Q: What surface of the target does this binder cover?

A: A patch made mostly of loops, edged by strand and helix, on a TlpA family protein disulfide reductase from Deinococcus. It includes a tryptophan, several aliphatic side chains and glycine-containing stretches of backbone.

Q: The target sequence is: MRLLCIWLCISLVSAGGQASAGATLPALEVSTAAAQPLRMPAPSDSKPLVVNFWASWCAPCRAELPLLLAAQRAGRVRVLAVNIGETPATAGAFLKREGLTVLNVAFARAADVGGWIIPGLPTTVRVGTGWRDTGRRYGPLHPGDPLLLPVPK

The starting design, a 77-residue minibinder, is: GREEIRRIIARIRALADRAAEEFGDERWPAFKLHLVWQIRRKGLSPEEVRRILRRFERMVREGASFDEINAEVQRLL

How does it sit, and on what evidence?

A: Its second helix lies across the patch, and its fourth meets the target's Trp57. All structures and binding effects here are computed, not measured. Each variant changes only the binder and is compared with the reference, the best design so far.

Q: Pro29 grazes the target's Ala110, and Leu33 its Ile118, Pro119 and Gly120. Is changing proline 29 to aspartate and leucine 33 to isoleucine expected to enhance or reduce affinity?

A: Expected to enhance it, so this becomes the reference. Ile33 settles against Pro119, Asp29 still skims Ala110, and the binder's Glu26 gains a salt bridge to the target's Arg109. Removing proline may also steady the helix, but neither change is tested alone.

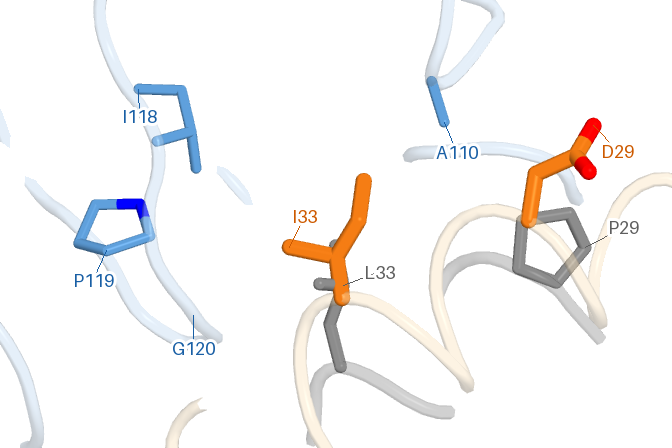
Proline 29 to aspartate and leucine 33 to isoleucine, old side chains gray and new orange, with target Ala110, Ile118, Pro119 and Gly120 in blue. Throughout, dashed lines are the polar contacts of just the one model drawn; the description keeps to bonds found in a majority of the models.

Q: Ala30 rests against the target's Trp57 and Ile84. Can I order alanine 30 to phenylalanine without worrying about losing binding?

A: Yes, binding is predicted to improve, and Phe30 is carried forward. The ring reaches the target's Ile84, Ala110, Ile118, Gly120 and Leu121, probably filling a hydrophobic pocket that alanine leaves largely empty. The binder's Glu26 loosens against Arg109.

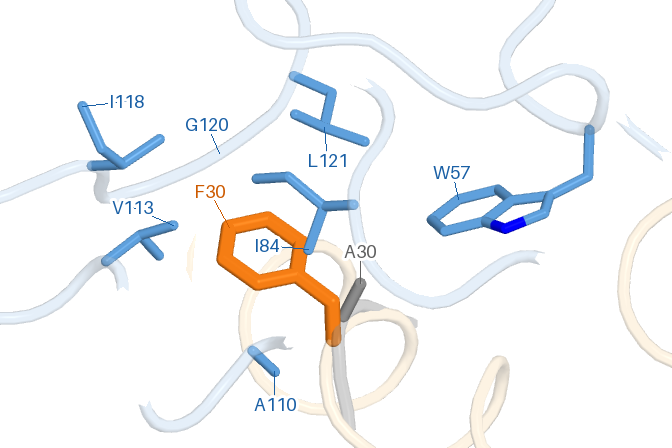
Alanine 30 to phenylalanine, among target Trp57, Ile84, Ala110, Ile118 and Leu121.

Q: Phe30 occupies that pocket, and Asn70 hydrogen-bonds to the backbone of the target's Trp57. Will phenylalanine 30 to valine with asparagine 70 to methionine let the binder engage more strongly?

A: No, much less strongly in the prediction, which finds no reliable placement. Valine is shorter and methionine cannot donate that hydrogen bond; either could matter.

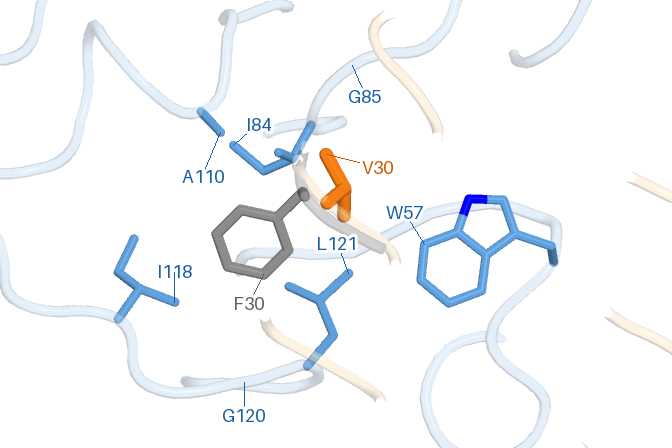
Phenylalanine 30 to valine, with target Trp57, Ile84, Ile118 and Leu121.

Q: Ile5 has no steady target contact, Phe30 is in the pocket, and Ile33 now only brushes the target's Ile118 and Pro119. Do isoleucine 5 to valine, phenylalanine 30 to alanine and isoleucine 33 to phenylalanine compromise recognition?

A: Yes, predicted recognition is badly compromised, and the binding mode is uncertain. A ring one helical turn away apparently cannot stand in for Phe30, though the effects are inseparable.

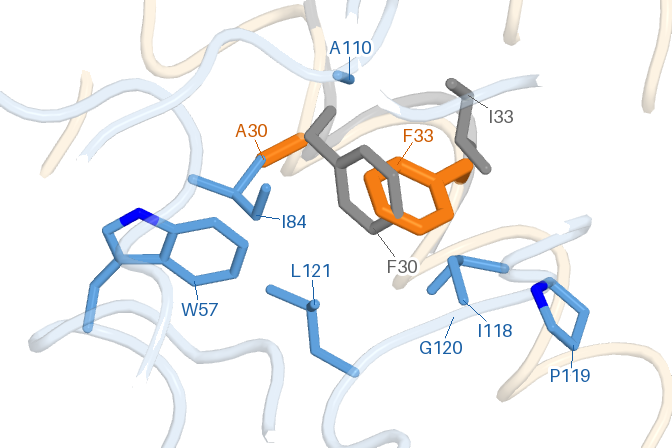
Phenylalanine 30 to alanine and isoleucine 33 to phenylalanine, near target Ile84, Ile118 and Pro119.

Q: Arg27 lies against the target's Trp57 and Glu86, with a backbone-to-backbone hydrogen bond to Gly85; Arg41 skims its Tyr138. How do arginine 27 to phenylalanine and arginine 41 to asparagine affect the bound state?

A: It is predicted to be greatly destabilised, with no dependable arrangement. Arginine's long chain and positive tip plausibly suit a tryptophan and a glutamate, but both binder arginines go at once.

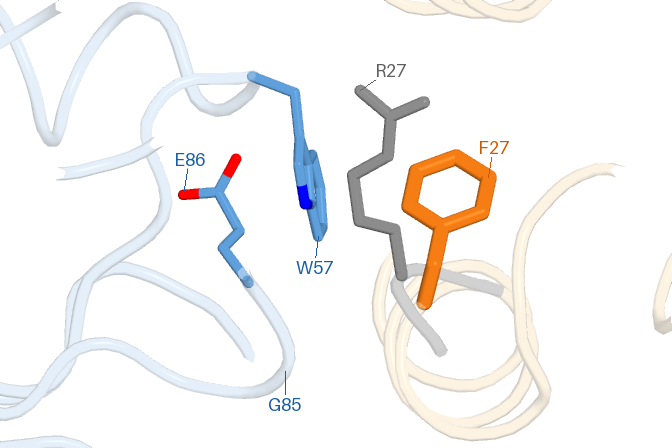
Arginine 27 to phenylalanine, overlaid on the earlier pose beside target Trp57, Gly85 and Glu86.

Q: Glu26 lightly touches the target's Gly85 and Arg109, Phe30 fills the pocket, and Asn70 bonds to its Trp57. With glutamate 26 to phenylalanine, phenylalanine 30 to leucine and asparagine 70 to leucine, how would the binder fare?

A: Likely far worse than the reference, and the model cannot place it confidently. Added hydrophobicity may not compensate for losing a ring's shape and a hydrogen-bond donor.

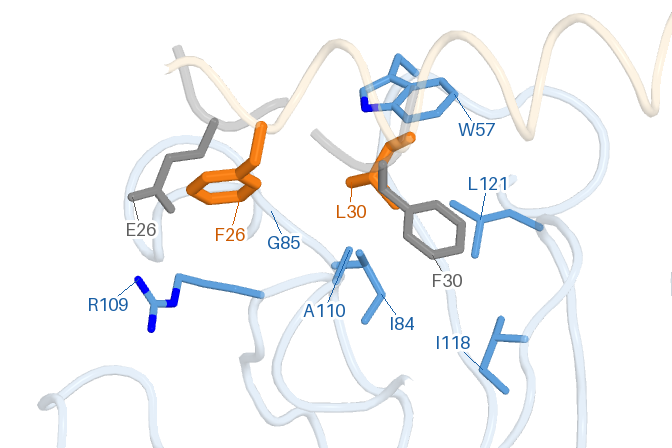
Glutamate 26 to phenylalanine and phenylalanine 30 to leucine, near target Ile84, Gly85, Arg109 and Leu121.

Q: Arg27 meets the target's Trp57, Gly85 and Glu86, while Trp37 covers its Pro119, Gly120 and Tyr138. What is expected for affinity from arginine 27 to glutamine with tryptophan 37 to asparagine?

A: A large expected reduction, with no trustworthy pose. Asparagine probably cannot replace the broad ring over the proline and tyrosine, and the lost charge may contribute.

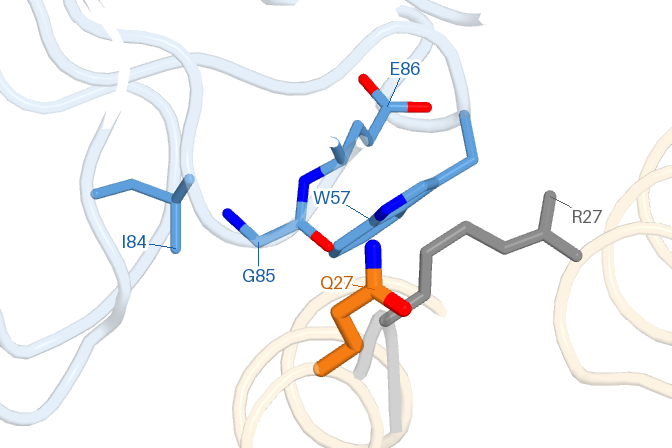
Arginine 27 to glutamine, beside target Trp57, Gly85 and Glu86.

Q: Glu26 skims the target's Gly85 and Arg109; His34 touches its Trp57 and Leu121 and hydrogen-bonds to the Leu121 backbone. Can I safely order glutamate 26 to tyrosine with histidine 34 to methionine?

A: No, binding likely drops sharply, and the binder shifts. Tyr26 hydrogen-bonds to the backbone of the target's Ile84 and Gly85, while Met34 leaves Leu121 for Cys58 and Pro60, still touching Trp57. The binder's Arg27 loses Gly85 and Glu86. The new contacts apparently fail to repay those lost, perhaps especially the histidine's bond.

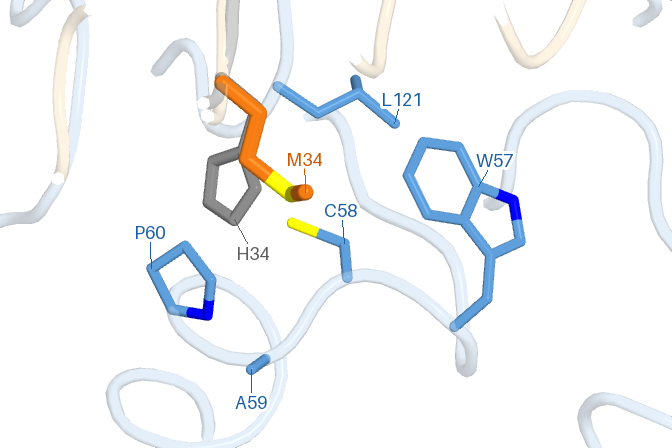
Histidine 34 to methionine, with the old binder overlaid on the new pose near target Trp57, Cys58, Pro60 and Leu121.

Q: Ile5 and Trp28 make no steady target contact, and Phe31 leans on the target's Trp57. Will isoleucine 5 to valine, tryptophan 28 to tyrosine and phenylalanine 31 to tyrosine strengthen engagement?

A: Yes, engagement is predicted to be stronger, and all three enter the reference. Tyr31 keeps the Trp57 contact, Val5 and Tyr28 stay off the interface, and Arg27 loses its backbone bond to the target's Gly85. The contacts do not explain the gain.

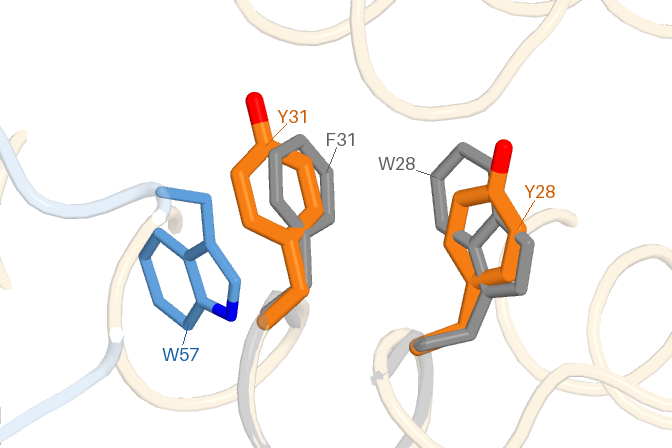
Tryptophan 28 to tyrosine and phenylalanine 31 to tyrosine, shown with target Trp57.

Q: Phe30 sits in the pocket, and Trp37 over the target's Pro119, Gly120 and Tyr138. Do phenylalanine 30 to tyrosine and tryptophan 37 to histidine compromise recognition?

A: Yes, severely in the prediction, leaving the pose unresolved. A hydroxyl may be unwelcome in that pocket, and histidine offers less surface than tryptophan.

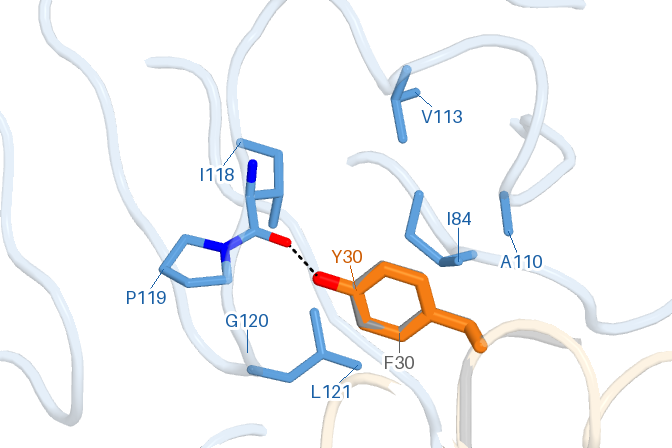
Phenylalanine 30 to tyrosine, among target Ile84, Ala110, Val113, Ile118 and Leu121.

Q: Arg27 contacts the target's Trp57 and Glu86, Phe30 the pocket, and Phe66 that same tryptophan. What do arginine 27 to glutamine, phenylalanine 30 to methionine and phenylalanine 66 to leucine do to the bound state?

A: It is strongly destabilised in the model, although most contacts survive. Gln27 keeps both partners and regains the backbone bond to the target's Gly85, Leu66 still meets Trp57, and Met30 gains Trp57 but loses Ile118. Charge and ring shape may matter beyond simply touching.

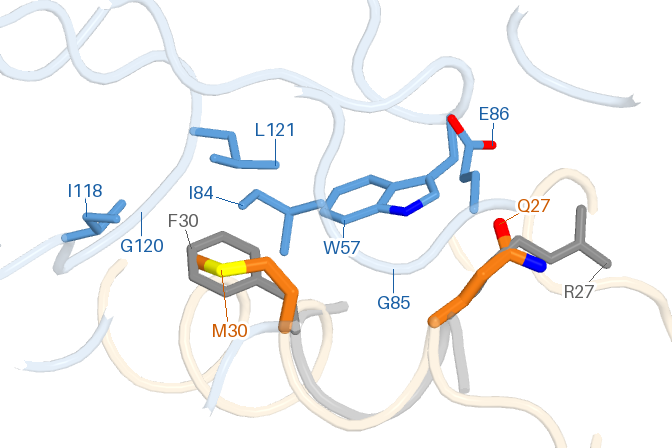
Arginine 27 to glutamine and phenylalanine 30 to methionine, with target Trp57, Ile84, Glu86 and Ile118.

Q: Phe30 spans the pocket, and Asn70 bonds to the target's Trp57 backbone. How would a binder carrying phenylalanine 30 to valine and asparagine 70 to glutamine compare?

A: Likely far worse than the reference. Gln70 preserves the hydrogen bond, and Glu26 forms a salt bridge to the target's Arg109, but Val30 reaches only Trp57 and Ile84. That points toward an underfilled pocket, without clearing glutamine.

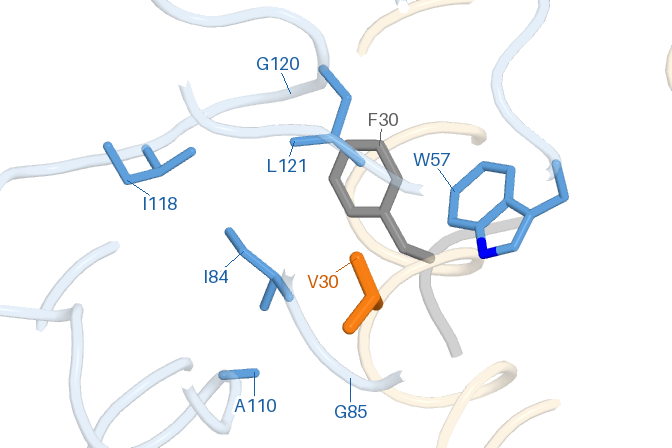
Phenylalanine 30 to valine, beside target Trp57, Ile84, Ala110, Ile118 and Leu121.

Q: Arg27 lies by the target's Trp57 and Glu86, and Phe30 in the pocket. Should arginine 27 to aspartate with phenylalanine 30 to tyrosine raise or lower affinity?

A: It is expected to lower it greatly, and no convincing complex emerges. Aspartate could repel Glu86, and tyrosine again brings a polar group to a hydrophobic site.

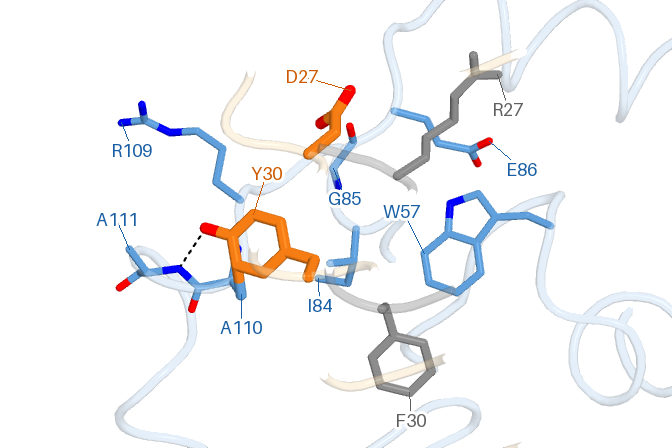
Arginine 27 to aspartate and phenylalanine 30 to tyrosine, near target Trp57, Ile84, Glu86 and Ala110.

Q: Arg27 and Phe66 both touch the target's Trp57, and Arg27 also its Glu86. Can I order arginine 27 to serine with phenylalanine 66 to tyrosine and keep binding?

A: No, predicted binding falls steeply, with the placement in doubt. Serine lacks arginine's reach and charge, and the added hydroxyl may fit poorly by Trp57.

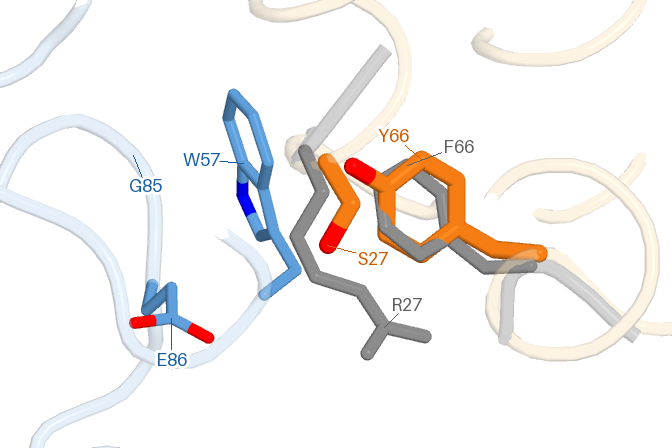
Arginine 27 to serine and phenylalanine 66 to tyrosine, overlaid on the earlier pose with target Trp57, Gly85 and Glu86.

Q: Ile33 rests on the target's Pro119, and Phe66 on its Trp57. Will isoleucine 33 to alanine with phenylalanine 66 to tyrosine give a stronger hold?

A: No, a much weaker one is predicted, without a settled pose. Alanine probably falls short of Pro119. Tyr66 is also suspect, being shared with the previous variant, but is never isolated.

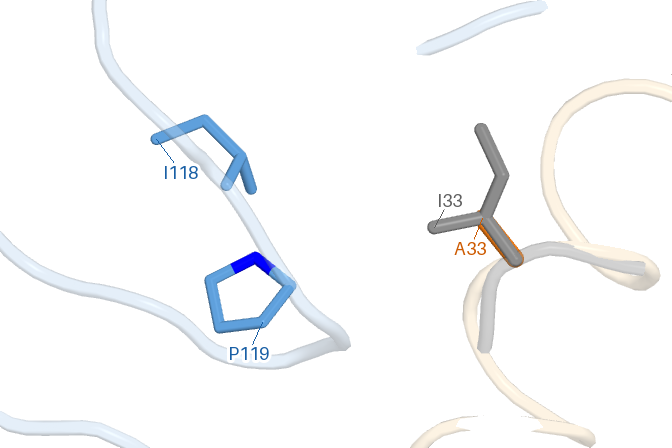
Isoleucine 33 to alanine, overlaid on the earlier pose beside target Ile118 and Pro119.

Q: Asp29 only grazes the target's Ala110. Does aspartate 29 to alanine compromise recognition?

A: Yes, predicted recognition suffers, though less than in the other losses. Ala29 makes the same faint contact, so contacts do not explain it. Alanine favors helices, which suggests aspartate offers something beyond replacing proline, perhaps its charge.

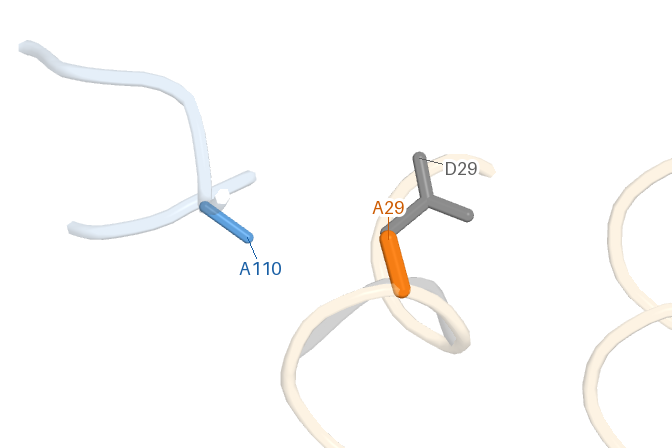
Aspartate 29 to alanine, next to target Ala110.

Q: Phe30 fills the pocket, Tyr31 meets the target's Trp57, and Ile33 its Pro119. How would you characterise the bound state after phenylalanine 30 to alanine, tyrosine 31 to phenylalanine and isoleucine 33 to arginine?

A: It is computed to be far less stable. Ala30 touches only Trp57, Phe31 keeps that tryptophan, and Arg33 merely skims the target's Ala110, Ile118 and Pro119. The vacated pocket is a likely cause, since Phe30 alone helped earlier.

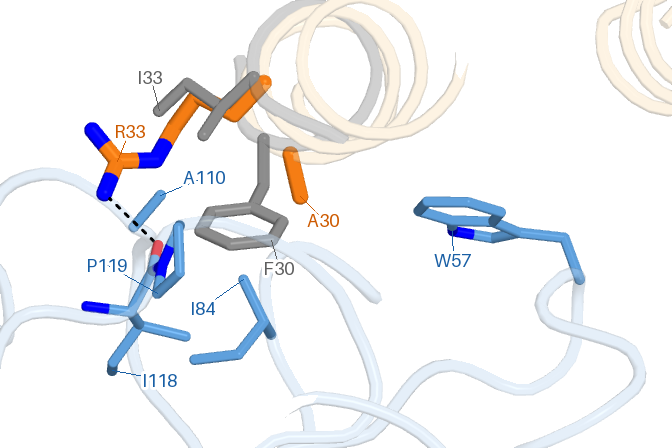
Phenylalanine 30 to alanine and isoleucine 33 to arginine, with the old binder overlaid on the new pose near target Trp57, Ile84 and Pro119.

Q: Glu26 brushes the target's Gly85, and Phe66 lies against its Trp57. Were the binder to carry glutamate 26 to arginine and phenylalanine 66 to tryptophan, how would it fare?

A: Likely far worse than the reference. Both new residues keep the same partners, so contacts offer no explanation. Repulsion from the target's Arg109 or crowding by the larger ring is possible.

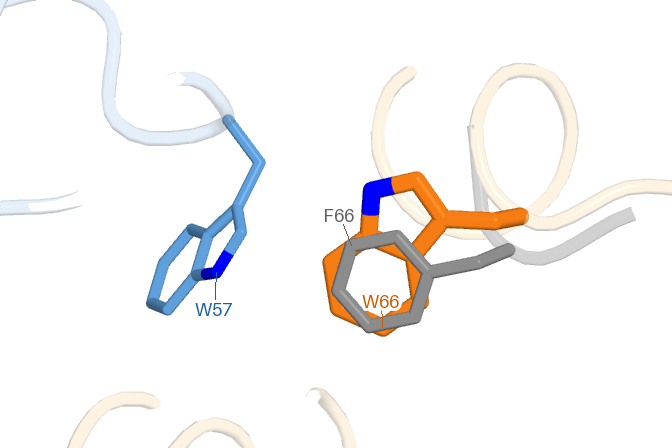
Phenylalanine 66 to tryptophan, against target Trp57.

Q: Which design is best overall?

A: The one carrying Val5, Tyr28, Asp29, Phe30, Tyr31 and Ile33. It is predicted to bind far better than the start, with a confidently modelled interface.

Its sequence is: GREEVRRIIARIRALADRAAEEFGDERYDFYKIHLVWQIRRKGLSPEEVRRILRRFERMVREGASFDEINAEVQRLL

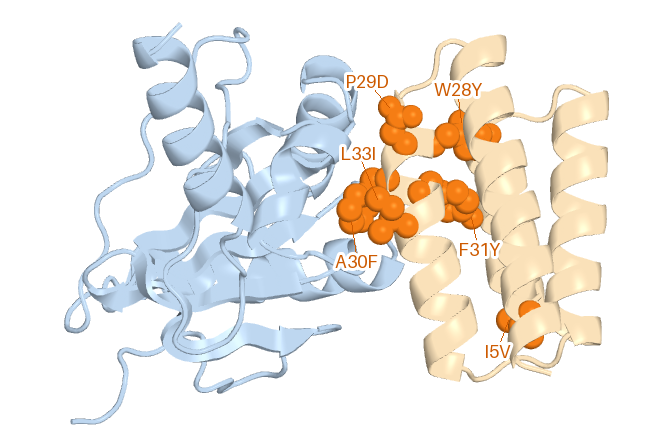
The final complex, target pale blue and binder pale orange, with side chains that differ from the start as orange spheres.

Q: What does this target want from a binder?

A: The predictions most clearly favor phenylalanine at binder position 30, filling the pocket formed by the target's Ile84, Ala110, Ile118, Gly120 and Leu121. They also favor surrounding the target's Trp57 with rings from Tyr31 and Phe66 and the long chain of Arg27, which reaches Glu86 too. His34 and Asn70 supply hydrogen bonds to the backbone of the target's Leu121 and Trp57, respectively. Hydrophobic Ile33 and the broad ring of Trp37 cover its Pro119 region, and aspartate is preferred to alanine at binder position 29.

The predictions disfavor smaller, more flexible or hydroxyl-bearing replacements for Phe30, removing Arg27's charge, shrinking Ile33 or Trp37, altering Phe66, and giving up those side-chain hydrogen bonds. Most of these warnings come from combined changes, so they are less certain for any single position.